Interviewer: What is the target?

Designer: It is a bacterial protein containing a type II secretion system GspE N-terminal domain, and the binder is a helical minibinder of 94 residues. All structures and binding changes here are computed, and none is confirmed by measurement.

Interviewer: The target sequence is MVKHRFGQFLVSKGIVDEEAIVKALNFQRQQSLPIGQLALTKRKLTVKQVFTILNAQIDSPKPFGEIAVELGYLTTQEVRKLLELQSQKRPFLGEILVNMEKITEEQLNSLLVEFGRKMADIP

The starting binder is SEEIETLKELLEIFAQFLKQIKEKAKKELPEEEFEKFKPKINKGVRLIEKIKEEYDDDDDVDEDEIEKVASKILFYMSDMVEDIKKLLRKIKSR

Structure prediction before any mutation:
Amino acid sequence: MVKHRFGQFLVSKGIVDEEAIVKALNFQRQQSLPIGQLALTKRKLTVKQVFTILNAQIDSPKPFGEIAVELGYLTTQEVRKLLELQSQKRPFLGEILVNMEKITEEQLNSLLVEFGRKMADIP
Amino acid sequence: SEEIETLKELLEIFAQFLKQIKEKAKKELPEEEFEKFKPKINKGVRLIEKIKEEYDDDDDVDEDEIEKVASKILFYMSDMVEDIKKLLRKIKSR
Repeated sequence: MVKHRFGQFLVSKGIVDEEAIVKALNFQRQQSLPIGQLALTKRKLTVKQVFTILNAQIDSPKPFGEIAVELGYLTTQEVRKLLELQSQKRPFLGEILVNMEKITEEQLNSLLVEFGRKMADIP
Repeated sequence: SEEIETLKELLEIFAQFLKQIKEKAKKELPEEEFEKFKPKINKGVRLIEKIKEEYDDDDDVDEDEIEKVASKILFYMSDMVEDIKKLLRKIKSR
């Protein structure tokens, strides 16, 4: 049984099944936004550099940050700051579901408005 | 436009990524596990096709659209890397 309020709401609407919600919640708990996305957003890496690191990860057991340092794209200190930021910025469940293509961005926006109205009705 | 060329470059990099991770999965996973992983690769190929269909050479694509596409591709690439690493660790630990 899904214990997440928004997740339960989505399942009750029949838009996603419980398996998709459980997978998305596990992804949320175990991993925030990908560190490459944070590095791109903070303009510490270019898109090409991020994709180069991800390609290198196919054949390497090393984490993203370690490869970034080895390639000279980031310092160890910059990686530590990105990891700290990653731990603070967890993606919302809805964003994960959009990225998994289980719902569209338009569906998410509509569902968030409907969910917010339901939550406002609770004393 | 410069934005369209950036988008084409992103798709080429993603296509190369899908080829490389497919080759690694085929080489290193048992056939049963590769067959379970293959749908993720196929979905990645369909994502490339969907993006190409949404954007042609004449479209006005702004920087916000490029960032949105790059984020989606990056999220997908990161997910596939984690999945193959988990599968490889599981096989080796038996």

Where do they meet?

Designer: On a mostly helical surface. The target offers nonpolar Pro34, Leu40, Val47, Val50, Phe51, Leu54 and Ile58, alongside polar Gln37, Thr41, Asn55 and Asn99. The binder meets it mainly with helices 1 and 3.

Interviewer: Which way does binding move with the binder changes Gln20→Tyr and Phe75→Gln?

Designer: Downward, by prediction, so the start remains the running best. Originally, Gln20 on helix 1 grazes the target's Asn55 and Ile58, while Phe75 on helix 3 lies against its Phe27, Pro34 and Asn99. Losing that ring may matter, but the variant has no reliable pose to inspect.

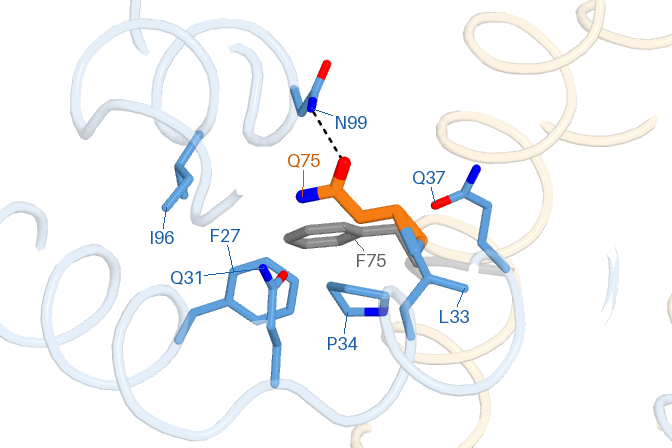
Phe75→Gln near the target's Phe27, Pro34 and Asn99, with the old side chain gray, the new one orange and target residues blue. In every panel, a dashed line is a polar contact in that particular model; the discussion ignores those that don't recur across predictions.

Interviewer: Briefly, what do Lys43→Glu and Leu74→Val do?

Designer: They improve predicted binding and become the running best. On helix 2, Glu43 gives up the lysine's contact with target Glu101 and its hydrogen bond to the target's Met100 backbone. Val74 touches the same target residues as leucine: Gly36, Gln37, Val50 and Phe51. A compact side chain may fit better there, though an unfavorable pairing of binder Lys40 with target Lys23 also disappears.

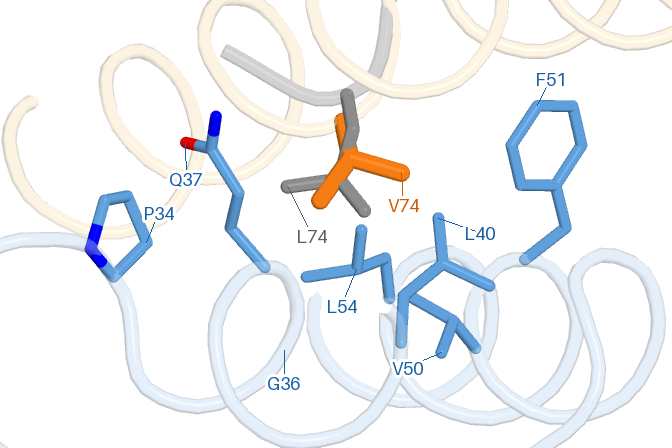
Leu74→Val among the target's Gly36, Gln37, Val50 and Phe51.

Interviewer: I only have budget for improvements. Does Leu47→Met with Tyr76→Arg qualify?

Designer: It doesn't; predicted binding is about flat, so neither is kept. Binder Leu47 and Tyr76 only brush the target's Glu101 and Asn99, respectively, and their replacements make no lasting contact. There is apparently little to lose.

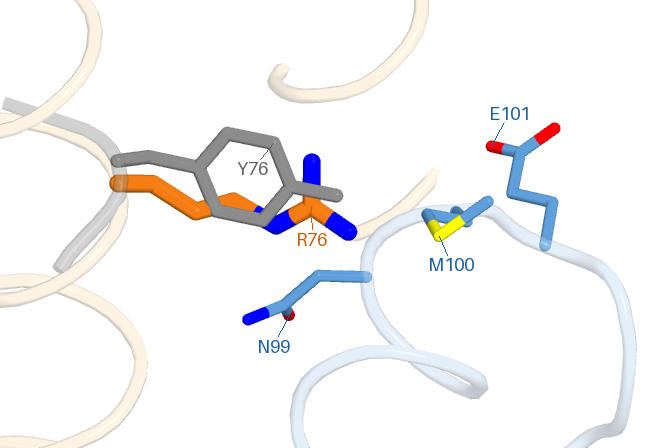
Tyr76→Arg near the target's Asn99, Met100 and Glu101.

Interviewer: Is binding diminished by Glu67→Met and Ser71→Glu?

Designer: No, it is predicted to be enhanced, and both join the running best. On helix 3, Glu67 has no steady partner, whereas methionine reaches the target's nonpolar Val47. Ser71 skims target Gln37 and Leu40, whereas the longer glutamate hydrogen-bonds to target Thr41. Either new contact could help.

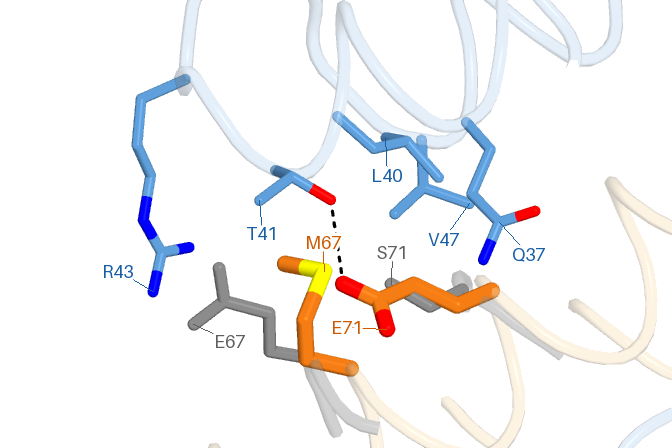
Ser71→Glu and Glu67→Met beside the target's Gln37, Leu40, Thr41 and Val47.

Interviewer: In which direction do Glu43→Tyr and Lys72→Ala take binding?

Designer: Predicted binding deteriorates, and both are dropped. Neither position holds a steady target contact before or after, so the contacts don't explain the loss.

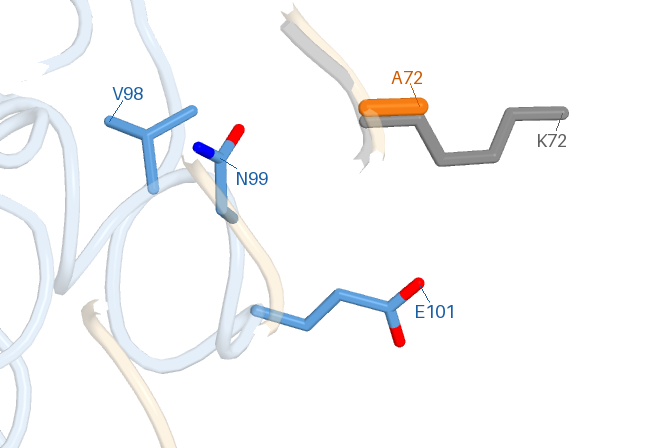
Lys72→Ala near the target's Val98, Asn99 and Glu101.

Interviewer: What about Lys50→Arg with Ser78→Thr?

Designer: That impairs predicted binding, so the running best stands. Arg50 on helix 2 loses the lysine's faint contact with target Glu101. Thr78 on helix 3 rests on target Pro34 as serine does, and its extra methyl may crowd that spot. A new salt bridge from binder Glu63 to target Arg43 doesn't rescue the pair.

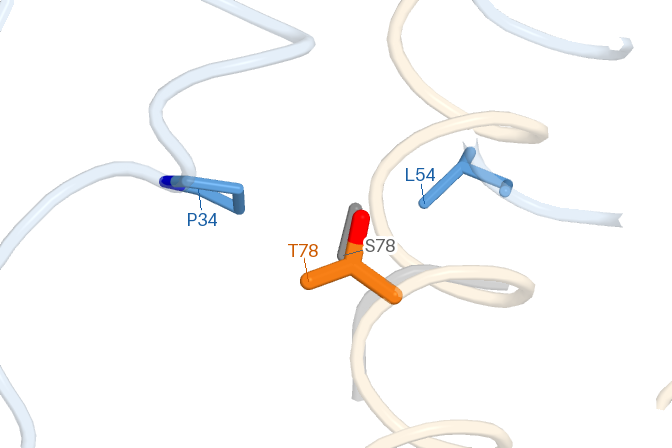
Ser78→Thr beside the target's Pro34 and Leu54.

Interviewer: Would Glu71→Lys with Phe75→Asp earn a place in my budget?

Designer: No; predicted binding goes down. Lys71 keeps the hydrogen bond to target Thr41 despite the reversed charge, and touches target Gln37. Asp75 keeps the ring's contact with target Pro34 but loses Asn99. I suspect the aspartate, a small charged group poorly suited to covering proline.

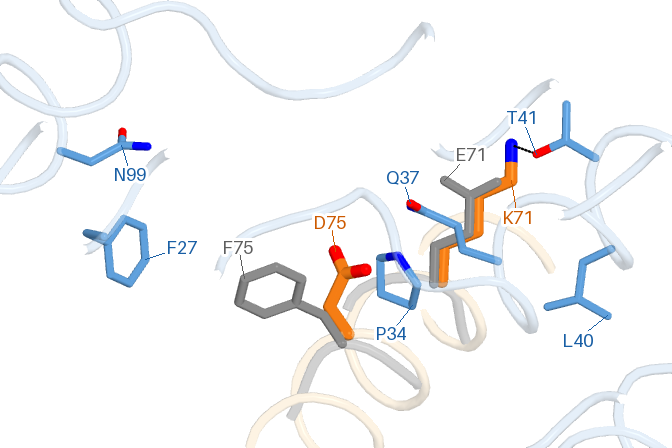
Glu71→Lys and Phe75→Asp near the target's Pro34, Gln37, Thr41 and Asn99.

Interviewer: Does binding weaken with Phe17→Trp and Lys68→Tyr?

Designer: No, it is predicted to stay about level, and neither is adopted. Trp17 on helix 1 retains phenylalanine's contacts with target Asn55 and Ile58, and adds packing and a backbone hydrogen bond at Leu54. Tyr68 on helix 3 largely loses the lysine's contact with target Glu105. The effects may cancel, or both may be small.

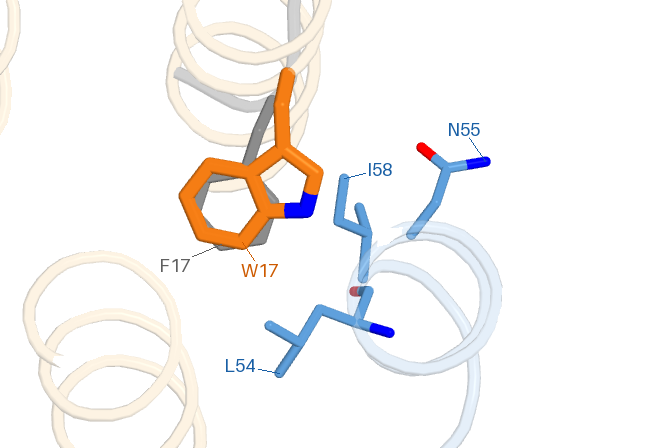
Phe17→Trp against the target's Leu54, Asn55 and Ile58.

Interviewer: Up or down for Lys68→Arg with Glu71→Ala?

Designer: Neither, by prediction, so the running best stays. Arg68 only grazes target Glu105. Ala71 loses the hydrogen bond to target Thr41, though its backbone bonds to target Gln37 and binder Tyr76 gains a bond to the target's Met100 backbone. The Thr41 bond therefore seems replaceable.

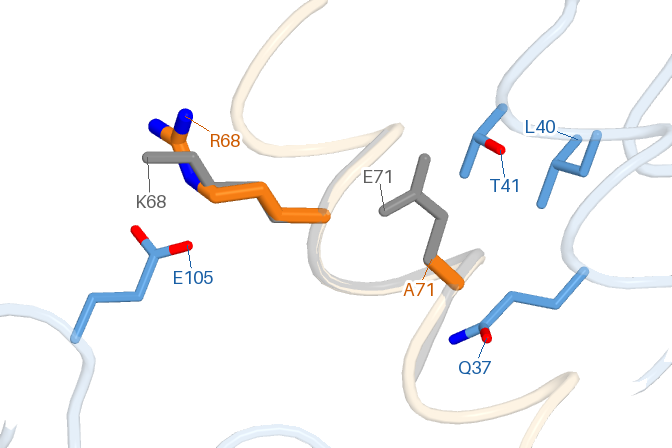
Glu71→Ala and Lys68→Arg near the target's Gln37, Thr41 and Glu105.

Interviewer: In brief, Leu10→Val with Phe75→Asp?

Designer: They impair predicted binding severely and are discarded. Leu10 on helix 1 sits against the target's Val47 and Phe51, while the shorter valine hardly reaches Val47. Asp75 only skims target Pro34 and Gln37, where phenylalanine covers Pro34 and Asn99. Thinning two separate patches at once probably explains the size of the loss.

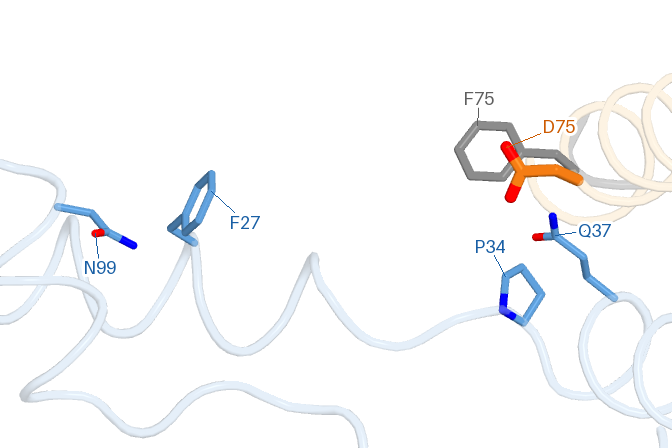
Phe75→Asp near the target's Pro34, Gln37 and Asn99.

Interviewer: Is Glu9→Lys with Lys85→Ile worth paying for?

Designer: No; predicted binding is essentially flat. Lys9 on helix 1 forfeits the glutamate's salt bridge with target Lys48. Ile85 on helix 3 still touches target Pro61 but cannot make lysine's hydrogen bond to the target's Lys62 backbone. Binder Lys24 also trades its salt bridge with target Asp59 for a bond to the Ile58 backbone. These peripheral polar links seem to add little.

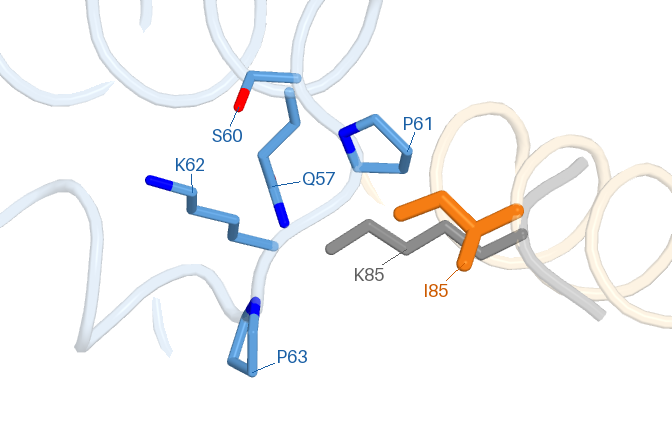
Lys85→Ile beside the target's Ser60, Pro61 and Lys62.

Interviewer: Do Glu71→His and Lys72→His diminish binding?

Designer: No, predicted binding is roughly unchanged, as is the running best. His71 exchanges the hydrogen bond for packing against the target's Gln37, Leu40 and Thr41, and position 72 still has no steady partner. Position 71 appears to accept quite different chemistries.

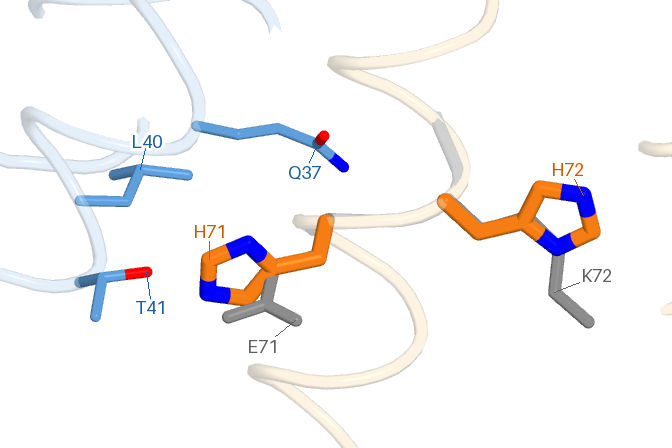
Glu71→His and Lys72→His near the target's Gln37, Leu40 and Thr41, with the old binder laid onto the new pose.

Interviewer: Where does binding go with Lys50→Asn and Val74→Ile?

Designer: It shows no clear predicted shift, so neither is carried forward. Asn50 loses a marginal contact with target Glu101. Ile74 keeps the target's Gln37, Val50 and Phe51, losing Gly36. Isoleucine branches near the backbone like valine, which may be why it is tolerated.

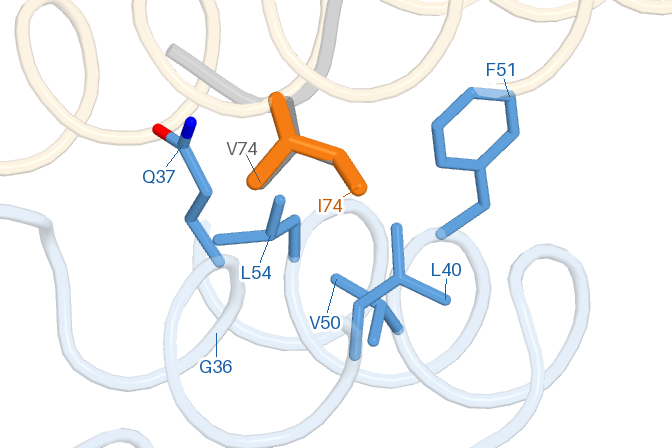
Val74→Ile among the target's Gly36, Gln37, Val50 and Phe51.

Interviewer: And the effect of Phe75→Ile with Ser78→Leu?

Designer: They sharply impair predicted binding and are set aside. Ile75 leaves the target's Pro34 and Asn99 for Gln37, so being nonpolar may not be enough to replace the flat ring. Leu78 touches target Leu54 as well as Pro34, but its bulk could be holding the helix away.

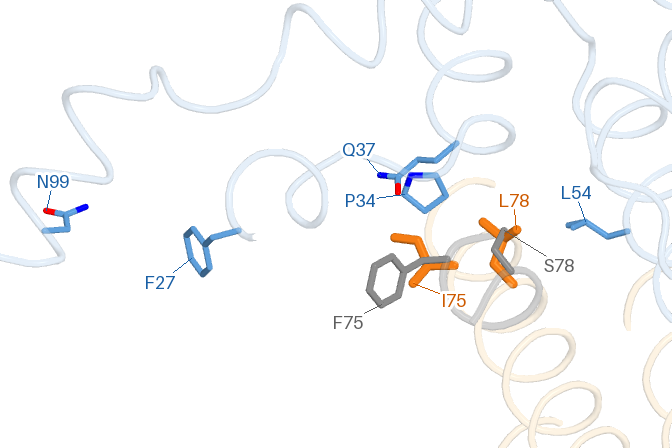
Ser78→Leu and Phe75→Ile around the target's Pro34, Gln37 and Leu54.

Interviewer: Does Lys72→Tyr with Val74→Met qualify as an improvement?

Designer: It doesn't; predicted binding falls a long way. Tyr72, like lysine, has no steady contact. Met74 keeps the target's Gly36, Gln37 and Val50 but loses Phe51, and binder Glu71 loses its bond to target Thr41. The longer side chain may unseat helix 3, although the tyrosine cannot be excluded.

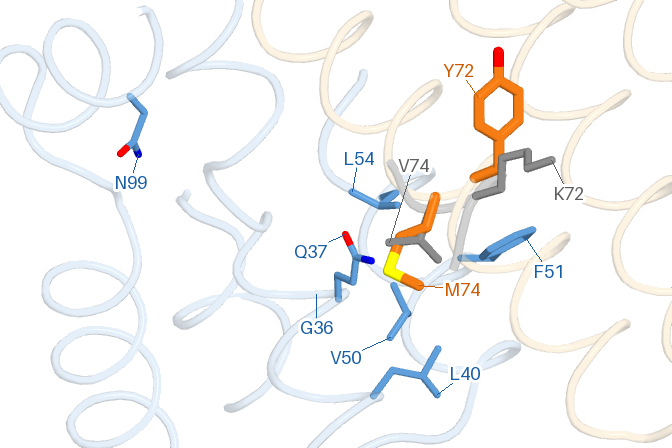
Val74→Met and Lys72→Tyr near the target's Gly36, Gln37, Val50 and Phe51.

Interviewer: Is binding reduced by Leu10→Ile and Phe17→Met?

Designer: No, it is enhanced in the prediction, making this the running best. Ile10 keeps target Val47 but lets go of Phe51. Met17 keeps target Asn55 and trades Ile58 for Phe51 and Leu54. Binder Phe14 now reaches target Phe51 too, and binder Ile13 reaches target Lys48. Flexible methionine may let helix 1 settle around Phe51, but this step doesn't separate the two changes.

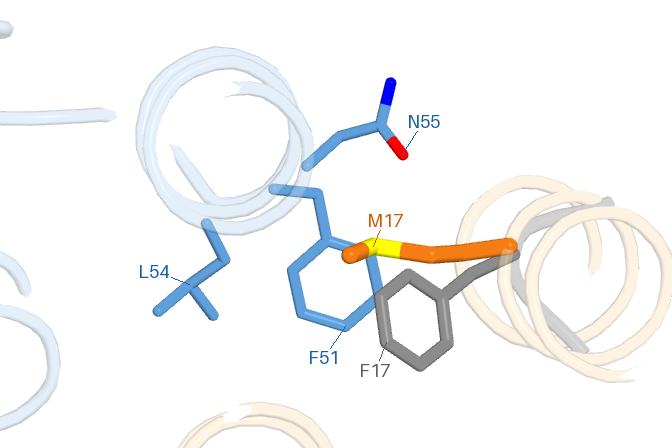
Phe17→Met against the target's Phe51, Leu54 and Asn55, with the old binder laid onto the new pose.

Interviewer: Which way does binding go with Met77→Glu and Ser78→Thr?

Designer: Steeply downward, by prediction, and both are dropped. Glu77 on helix 3 touches the target's Phe51 and Leu54 just as methionine does, but putting a charge against nonpolar residues is probably costly. Thr78 adds target Leu54 to Pro34, while binder Met17 loses target Phe51. Threonine also appears in an earlier unfavorable pair, so it may share the blame.

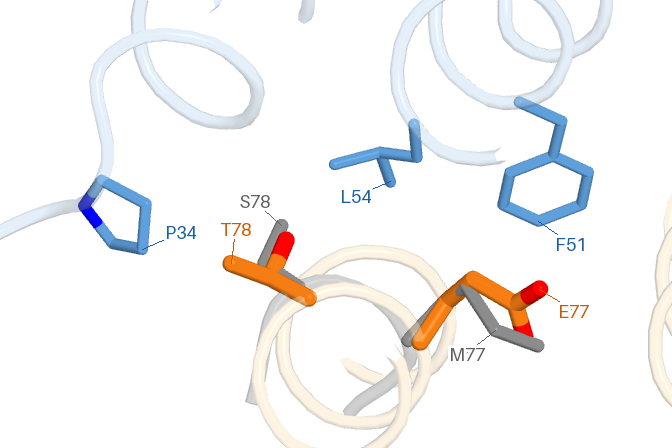
Met77→Glu and Ser78→Thr against the target's Pro34, Phe51 and Leu54.

Interviewer: Which design is best overall?

Designer: The one carrying Leu10→Ile, Phe17→Met, Lys43→Glu, Glu67→Met, Ser71→Glu and Leu74→Val. Its predicted binding is far better than the start's, with a confidently modelled interface. Its sequence is SEEIETLKEILEIFAQMLKQIKEKAKKELPEEEFEKFKPKINEGVRLIEKIKEEYDDDDDVDEDEIMKVAEKIVFYMSDMVEDIKKLLRKIKSR

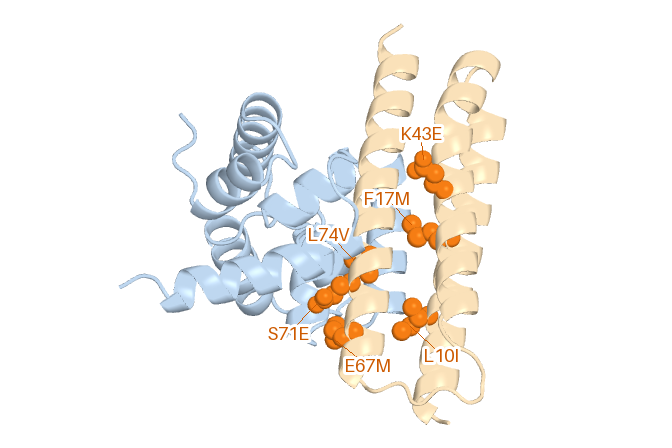
The final complex, with the target pale blue, the binder pale orange and side chains that differ from the start as orange spheres.

Interviewer: So what does this target want from a binder?

Designer: The predictions favor nonpolar cover around the target's Phe51 and Leu54, supplied by binder Ile13, Phe14, Met17, Ile73, Val74, Met77 and Val81. At one end, binder Ile10 meets target Val47, and binder Met67 now rests on target Leu40 and Arg43. At the other, binder Ile21 and Ile84 cover target Ile58.

Since the changes come in pairs, individual preferences are inferences. On the binder, the predictions favor a compact, branched side chain at 74, methionine at 77, and phenylalanine at 75 with a small serine at 78 against target Pro34. Position 71 is permissive, and peripheral salt bridges appear to matter less than packing. They argue against charge at 75 or 77, methionine at 74, extra bulk at 78 and, less certainly, a shorter side chain at 10.